Editing an antibody Fv against LsrG

The target is LsrG, the autoinducer-2 modifying protein of Enterobacteriaceae: MHVTLVEINVHEDKIDEFIEVFRQNHLGSVQEEGNLRFDVLQDPEVNSRFYIYEAYKDEDAVAFHKTTPTTKPVSRNWNL

The starting binder is an antibody Fv: VH: QVQLQQSGPEDVKPGASVKISCKASGYSFSSSYTTWNWVKQSPGKGLEWLAHILLSGNPFYNPSLKSRATLTVDKSSSTVYLELRSLTSEDSSVYYCARRVFYSGNHRLAYWGQGTTVTVSS VL: DIVMTQTPSSLPVSLGDQASISCRSSQSLDEFLGFYLLEWYLQKPGQSPKLLIYKASTRASGVPDRFSGSGSGTDFTLKISRVEAEDLGIYYCFQASNLPFTFGAGTKLELK

Predicted complex (target, then binder):
Amino acid sequence: MHVTLVEINVHEDKIDEFIEVFRQNHLGSVQEEGNLRFDVLQDPEVNSRFYIYEAYKDEDAVAFHKTTPTTKPVSRNWNL
Amino acid sequence: QVQLQQSGPEDVKPGASVKISCKASGYSFSSSYTTWNWVKQSPGKGLEWLAHILLSGNPFYNPSLKSRATLTVDKSSSTVYLELRSLTSEDSSVYYCARRVFYSGNHRLAYWGQGTTVTVSS
Amino acid sequence: DIVMTQTPSSLPVSLGDQASISCRSSQSLDEFLGFYLLEWYLQKPGQSPKLLIYKASTRASGVPDRFSGSGSGTDFTLKISRVEAEDLGIYYCFQASNLPFTFGAGTKLELK
Repeated sequence: MHVTLVEINVHEDKIDEFIEVFRQNHLGSVQEEGNLRFDVLQDPEVNSRFYIYEAYKDEDAVAFHKTTPTTKPVSRNWNL
Repeated sequence: QVQLQQSGPEDVKPGASVKISCKASGYSFSSSYTTWNWVKQSPGKGLEWLAHILLSGNPFYNPSLKSRATLTVDKSSSTVYLELRSLTSEDSSVYYCARRVFYSGNHRLAYWGQGTTVTVSS
Repeated sequence: DIVMTQTPSSLPVSLGDQASISCRSSQSLDEFLGFYLLEWYLQKPGQSPKLLIYKASTRASGVPDRFSGSGSGTDFTLKISRVEAEDLGIYYCFQASNLPFTFGAGTKLELK
């Protein structure tokens, strides 16, 4: 099992956009056969700080995830 | 405000294809994060969600469509299309388009078109 | 696929009554940022569905405060505190938490 926790700091002007983009990424990711979890988390005290908690069966599942179309919109710098 | 105008009714034979249009007017068509949805309503069966598409052209289809559907977006005309292929009498229904913004607190989450009646008869 | 079971299928009322409609999912709905993406729609005869409630409990713009939604997990409820004639029609619950998205079968709110 391969687990990652990704911290993303989002510029205040982009928080709504980030949430909507990552909702679509969540919907796509949980459909992948090798995906076990894809959670979008928001810091309760810093509303611009998010965490993505991901779990996959193995490293091949992680590699597949990175090639999907739903991951390309999320590969930007959100803290501009 | 957003208005969704759908194409007119279709009478077709089994095995044919139809292409239903949904033209948006108003400020919100330009949002790349809005989903454009299609919903089927058969008499006695209620509502069935069929598919959605983002303006980026990334669709998701209900498996119940059995790969017989294609959603496309024409940004220049603010129009979303549903193409249904290999029609049977079970496809006779009213088809709605609906615009949704998933999470944004200040946007209306759903606007619906008037519906398009498709009749498939031998 | 998540099955959304609405009860009752028909709800006869008198104007001014309280009304309660139940929607139960076949499995716990996923949360996103702490919310259930559970919606309620009203469809009047000859009209398109209209959104009443989203995120299980938030009223859509222009929806009267006599409508309220509640629930979590698998159990969701729409309540109307005082039914008016304009409230008559078919109510649908809809989950947008898990693909494919699914509607309940509907509840017809009608006069006795």

The site is mostly helical, running from target D16 to Q31 and including T70 and P73, with V40, Q42 and F50 contributed by strands. Binder residues are marked heavy or light and numbered sequentially along each chain, not by an antibody scheme. All structures and outcomes here are model predictions, and none has been checked by experiment.

In the starting design, light CDR-L1 sets F32 against target F22, R23, H26 and V40, L33 against I19 and V40, and L37 against R23. In light CDR-L3, L99 and F101 cover target L27, and the A96 backbone hydrogen-bonds to target R23. Heavy Y33, L54, F60 and F102 lie along the same helical stretch. This design is the first running best.

The first variant, heavy T35S + heavy F102Y + light F101I, is strongly disfavored by the calculation. Heavy T35 in CDR-H1 only grazes target Q24, but heavy F102 in CDR-H3 rests on target R23 and light F101 on target L27. The variant cannot be placed reliably, so its contacts are unknown. A new hydroxyl at one contact or a lost ring at the other could be responsible, but the edits cannot be separated.

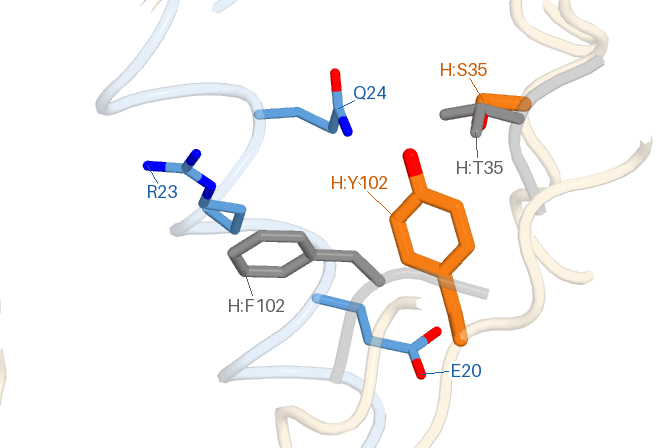
Heavy F102Y and T35S are overlaid on the earlier pose near target E20, R23 and Q24, with old side chains gray, new ones orange and target residues blue. These views use one predicted model apiece and draw its polar contacts as dashes; only those that persist from model to model count as bonds in the text.

Light L33G + light N98H gives a predicted loss. Light L33 covers the hydrophobic target residues I19 and V40, while light N98 in CDR-L3 has no lasting contact. No dependable pose emerges. Glycine would uncover that patch and loosen the loop, which makes it the likelier cause, though it is not tested alone.

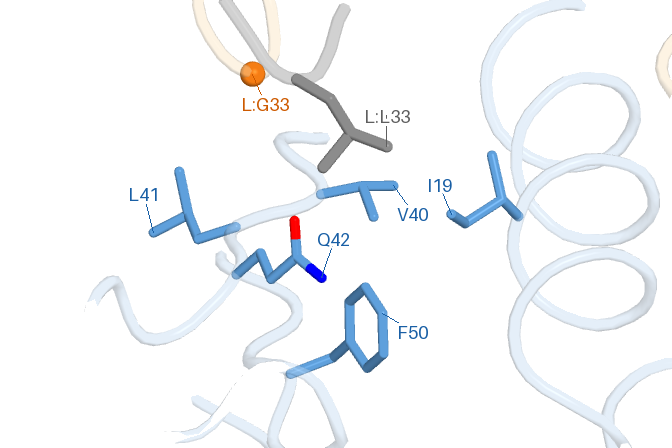
Light L33G is overlaid on the earlier pose beside target I19, V40, L41, Q42 and F50.

Heavy G105Y is inferior by the score. The glycine sits in CDR-H3 without a consistent target contact, and the tyrosine variant has an uncertain placement. The contacts do not explain the result; a bulky residue may disturb the loop in this particular background.

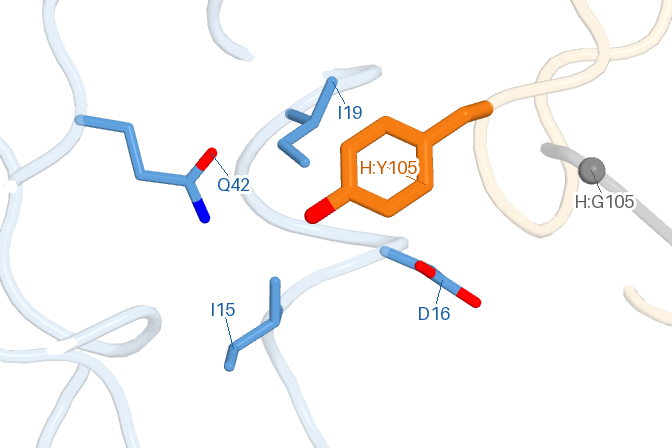
Heavy G105Y is overlaid on the earlier pose near target I15, D16, I19 and Q42.

The calculation disfavors heavy Y103G + light F32I. Heavy Y103 in CDR-H3 just brushes target I19, whereas light F32 lies among target F22, R23, H26 and V40. The model finds no convincing pose. Isoleucine is still hydrophobic but lacks a flat face to lay against rings and an arginine, and the new glycine may also make CDR-H3 more mobile.

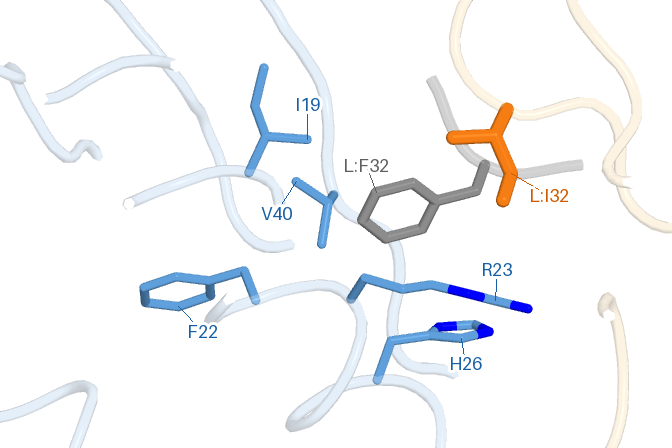
Light F32I is overlaid on the earlier pose among target I19, F22, R23, H26 and V40.

Light F32T + light S97T + light L99F is a predicted loss. Light F32 gives way to a small polar residue, light S97 gains a methyl at the fringe of target R23 and L27, and light L99 becomes bulkier against target L27 and Q31. The pose is unresolved. Either the lost ring or crowding in CDR-L3 could account for this, and the starting design remains the running best.

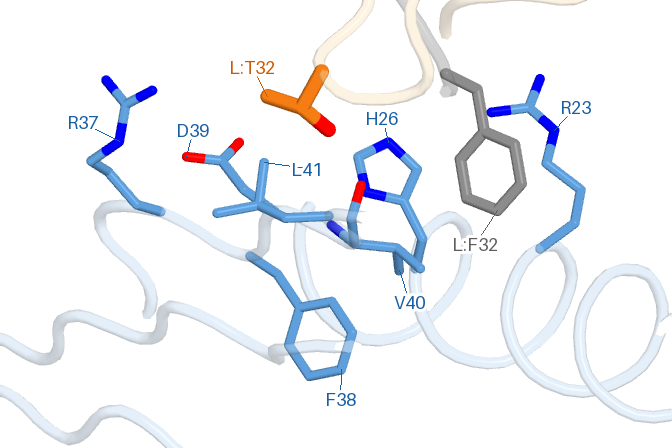
Light F32T is overlaid on the earlier pose near target R23, H26, R37, F38, D39, V40 and L41.

Heavy Y33I + heavy F102N + light L33M is favored by the calculation. In CDR-H1, heavy Y33 lies on target E17 and E20, and the isoleucine shifts to D16 and E17. Heavy N102 trades the phenylalanine's packing on target R23 for a hydrogen bond to the target D16 backbone. Light M33 keeps target I19 and V40 and also reaches Q42, as a longer, flexible side chain can. Elsewhere, heavy H107 gains a hydrogen bond to target E20 and contact with R23, while heavy F60 slips from target Q31. An amide plausibly suits the charged helix face and methionine the hydrophobic patch, but the credit is shared. All three edits enter the running best.

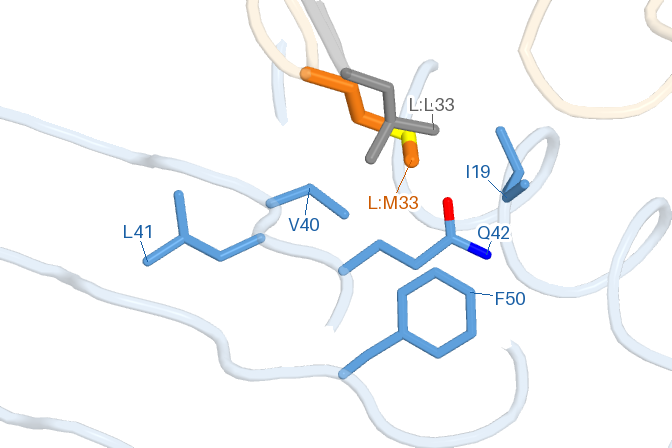
Light L33M is shown with target I19, V40, L41, Q42 and F50.

Light D30H leaves the score essentially unchanged. The aspartate in CDR-L1 skims target H26 and V30. Histidine settles onto V30, a more natural partner for a ring than for a carboxylate, and the light L99 backbone gains a hydrogen bond to target Q31. These contacts bring no clear benefit here, and the edit is not kept.

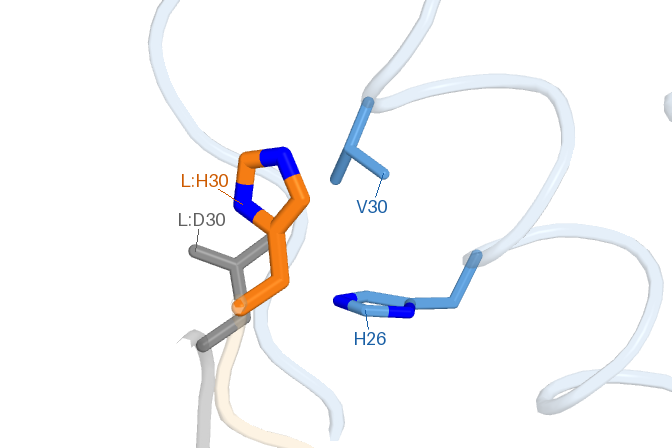
Light D30H is shown with target H26 and V30.

For heavy F60R, the calculation is neutral. In the running best this CDR-H2 phenylalanine hardly meets target Q31. Arginine, long and rich in hydrogen-bond donors, bonds to both the backbone and the side chain of target Q24. The cost of taking it out of water may offset those bonds. The running best stays as it is.

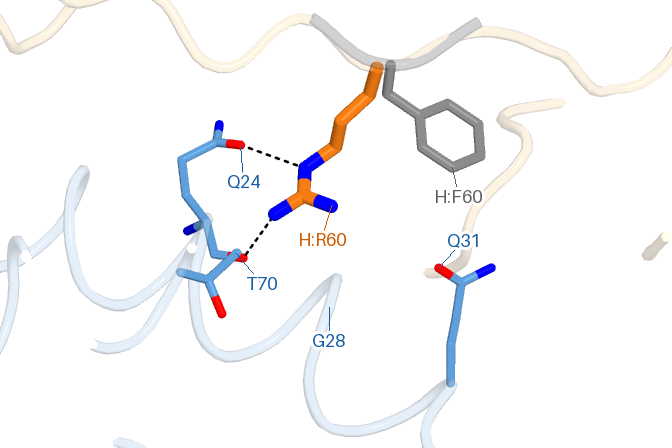
Heavy F60R is shown with target Q24, G28, Q31 and T70.

Light L37D yields a predicted gain. The leucine packs against target R23, while the aspartate makes only slight contact with it in this model. Heavy H52 gains a hydrogen bond to target Q24, but heavy H107 loses target E20 and R23, and the heavy S104 backbone loses a bond to target D16. The contacts alone do not explain the gain. A reasonable inference is that a negative charge near the arginine helps even without tight packing. The edit joins the running best.

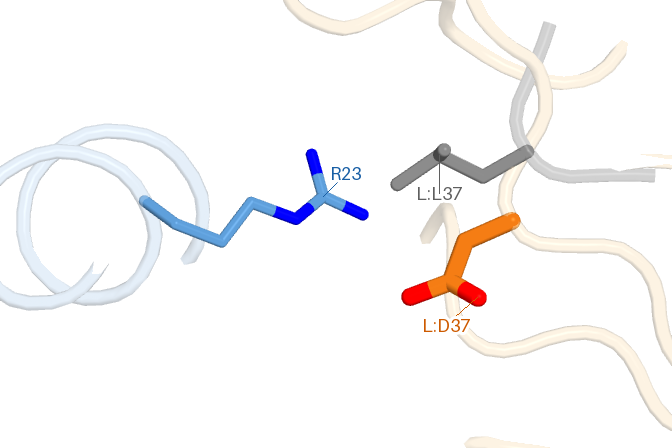
Light L37D is shown with target R23.

Heavy F60R + light D30H is superior by the score. Heavy F60, now resting on target G28 and T70, gives way to an arginine that again bonds to the backbone and side chain of target Q24. Light H30 again sits on target V30. The backbones of light E31 and L99 gain hydrogen bonds to target H26 and Q31 respectively, while light A96 loses its bond to target R23. Each edit was neutral alone, but before light D37 was present, so the gain could come from the pairing or from the changed background. Both are carried forward.

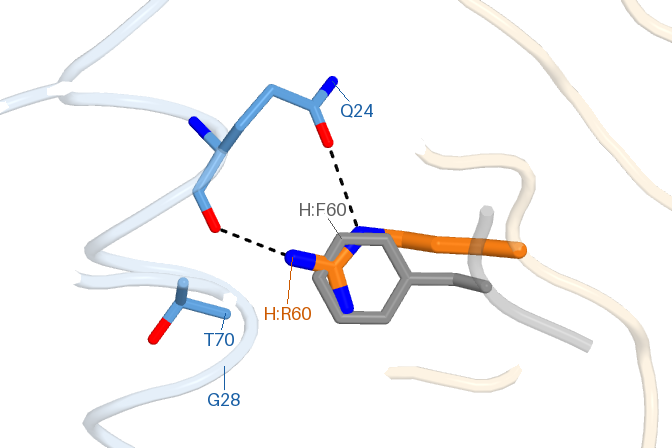
Heavy F60R is shown with target Q24, G28 and T70.

Light F32Q produces a large predicted loss. In the running best, the ring is surrounded by target I19, F22, R23, H26 and V40, and with glutamine no trustworthy pose remains. This single edit isolates the position. A flexible polar amide probably cannot replace the broad nonpolar face, a reading consistent with the earlier isoleucine and threonine variants.

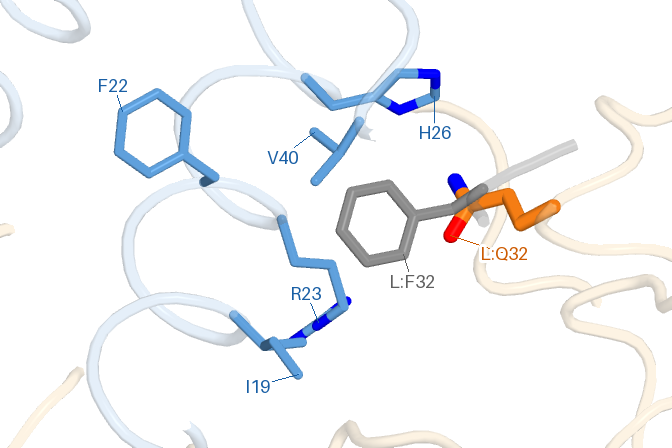
Light F32Q is overlaid on the earlier pose among target I19, F22, R23, H26 and V40.

Heavy T35L + heavy G105Y scores about level with the running best. Like the threonine, heavy L35 stays at the margin of target E20, R23 and Q24. Heavy Y105 grazes target D16, and heavy S32 gains a hydrogen bond to target E17. The tyrosine that was disfavored in the starting design is tolerated here, so its effect seems to depend on its surroundings. Neither edit is kept.

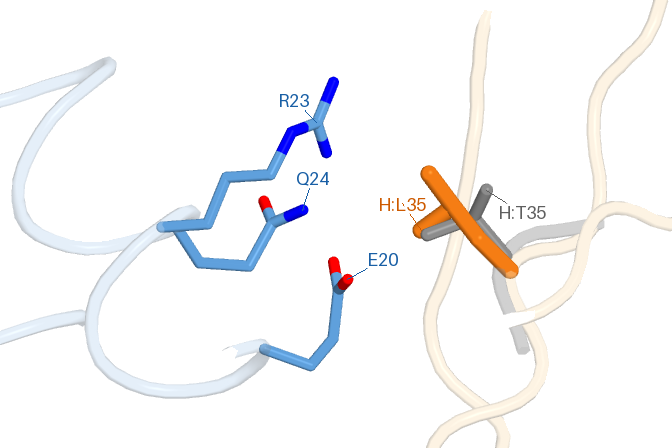
Heavy T35L is shown with target E20, R23 and Q24.

Light H30M + light M33V + light A96Y is far inferior by the score. The edits remove the ring on target V30, shorten the side chain spanning target I19, V40 and Q42, and put a large ring where light A96 just borders target R23 and L27. The variant has no reliable placement. Valine may fall short of the patch and tyrosine may crowd the helix, but no single cause is established.

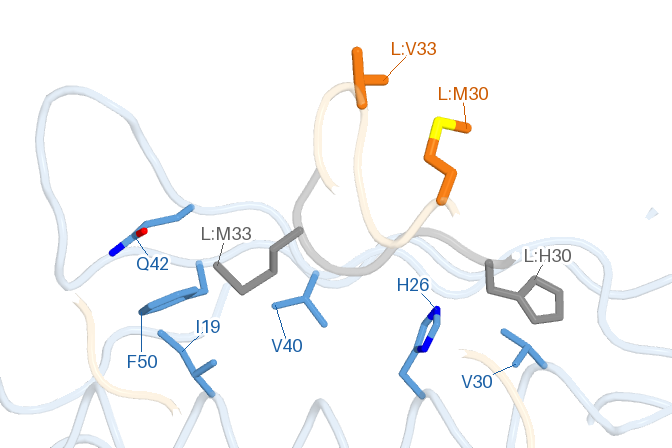
Light M33V and H30M are overlaid on the earlier pose near target I19, H26, V30, V40, Q42 and F50.

The calculation strongly disfavors heavy N102Q + light D37K + light F101R. In the running best, heavy N102 hydrogen-bonds to target E20 and lies against E20 and R23, light D37 forms a salt bridge with R23, and light F101 covers target L27. The variant yields no credible pose. Lysine would turn attraction to R23 into repulsion, arginine would put a charge against a leucine, and the longer amide might miss E20. Any of these could contribute.

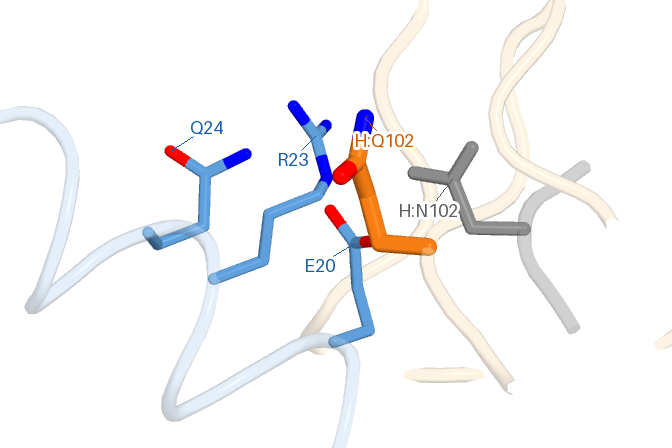
Heavy N102Q is overlaid on the earlier pose near target E20, R23 and Q24.

Heavy T35L alone is neither a predicted gain nor a loss. The leucine remains in marginal contact with target E20, R23 and Q24, although heavy S32 bonds to target E17 and heavy Y103 moves against target R23. The position appears too peripheral for the extra bulk to matter, and the threonine stays.

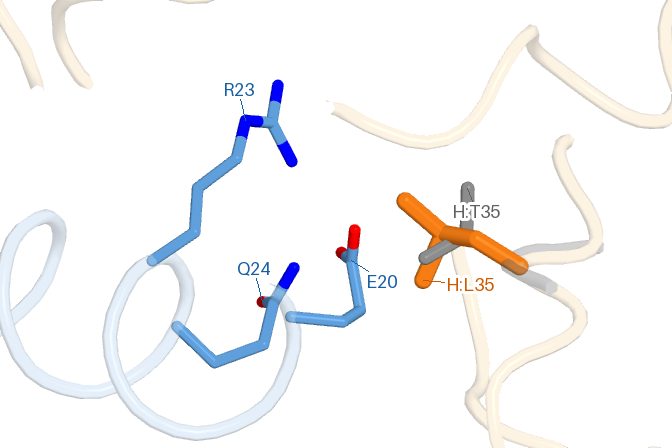
Heavy T35L is shown beside target E20, R23 and Q24.

Heavy S104N + light E31S is inferior by the score. Heavy S104 in CDR-H3 lightly touches target D16, and the asparagine holds no steady contact. Light S31 keeps the glutamate's backbone hydrogen bond to target H26. Such small contact changes do not explain the loss; altered loop shape or the missing negative charge may be involved. Neither edit is retained.

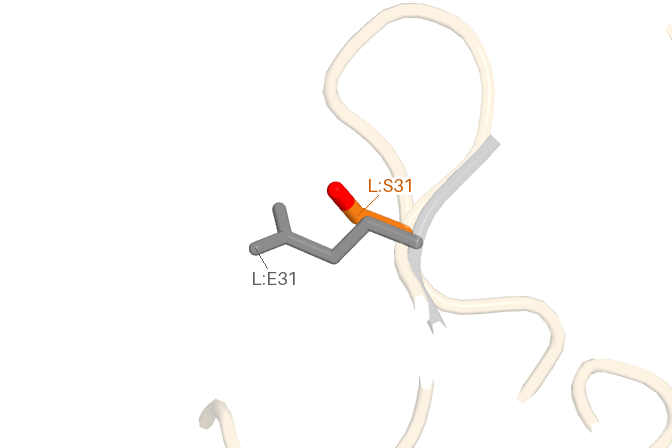
Light E31S is shown, with no target residue close enough to be drawn.

The overall best design carries heavy Y33I + F60R + F102N and light D30H + L33M + L37D. It is far superior to the start by the score, and its interface is modelled with confidence.

Its sequence is: VH: QVQLQQSGPEDVKPGASVKISCKASGYSFSSSITTWNWVKQSPGKGLEWLAHILLSGNPRYNPSLKSRATLTVDKSSSTVYLELRSLTSEDSSVYYCARRVNYSGNHRLAYWGQGTTVTVSS VL: DIVMTQTPSSLPVSLGDQASISCRSSQSLHEFMGFYDLEWYLQKPGQSPKLLIYKASTRASGVPDRFSGSGSGTDFTLKISRVEAEDLGIYYCFQASNLPFTFGAGTKLELK

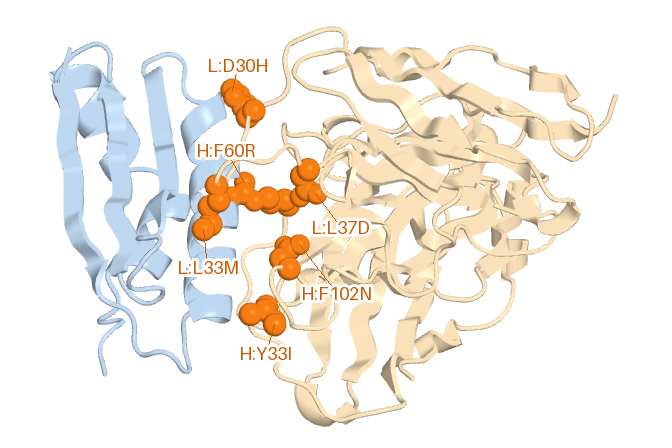
The whole final complex is shown with the target pale blue, the binder pale orange and the side chains that differ from the start as orange spheres.

The predictions favor a binder with a nonpolar center in CDR-L1. The clearest preference is for the aromatic light F32 among target I19, F22, R23, H26 and V40. Beside it, a long hydrophobic residue such as light M33 covers target I19, V40 and Q42. Light L99 and F101 cover target L27, though their importance is never isolated.

Around that center, the predictions favor partners matched to the polar helix face. An acid at light 37 pairs with target R23, which also has the like-charged heavy R100 nearby. A short amide at heavy 102 bonds to target E20, with heavy I33 and L54 packing alongside, and heavy H52 and R60 hydrogen-bond to target Q24. Heavy R60 and light H30, the latter on target V30, show a benefit only when added together to a design with light D37.

The calculations argue most directly against giving up the ring at light 32. With less certainty, since the edits come in groups, they argue against short side chains at light 33, positive charge at light 37, bulk at light 96 and replacing light F101. Extra bulk at heavy 35 or 105 brings no predicted gain, and a new contact is not in itself a sign of a better design.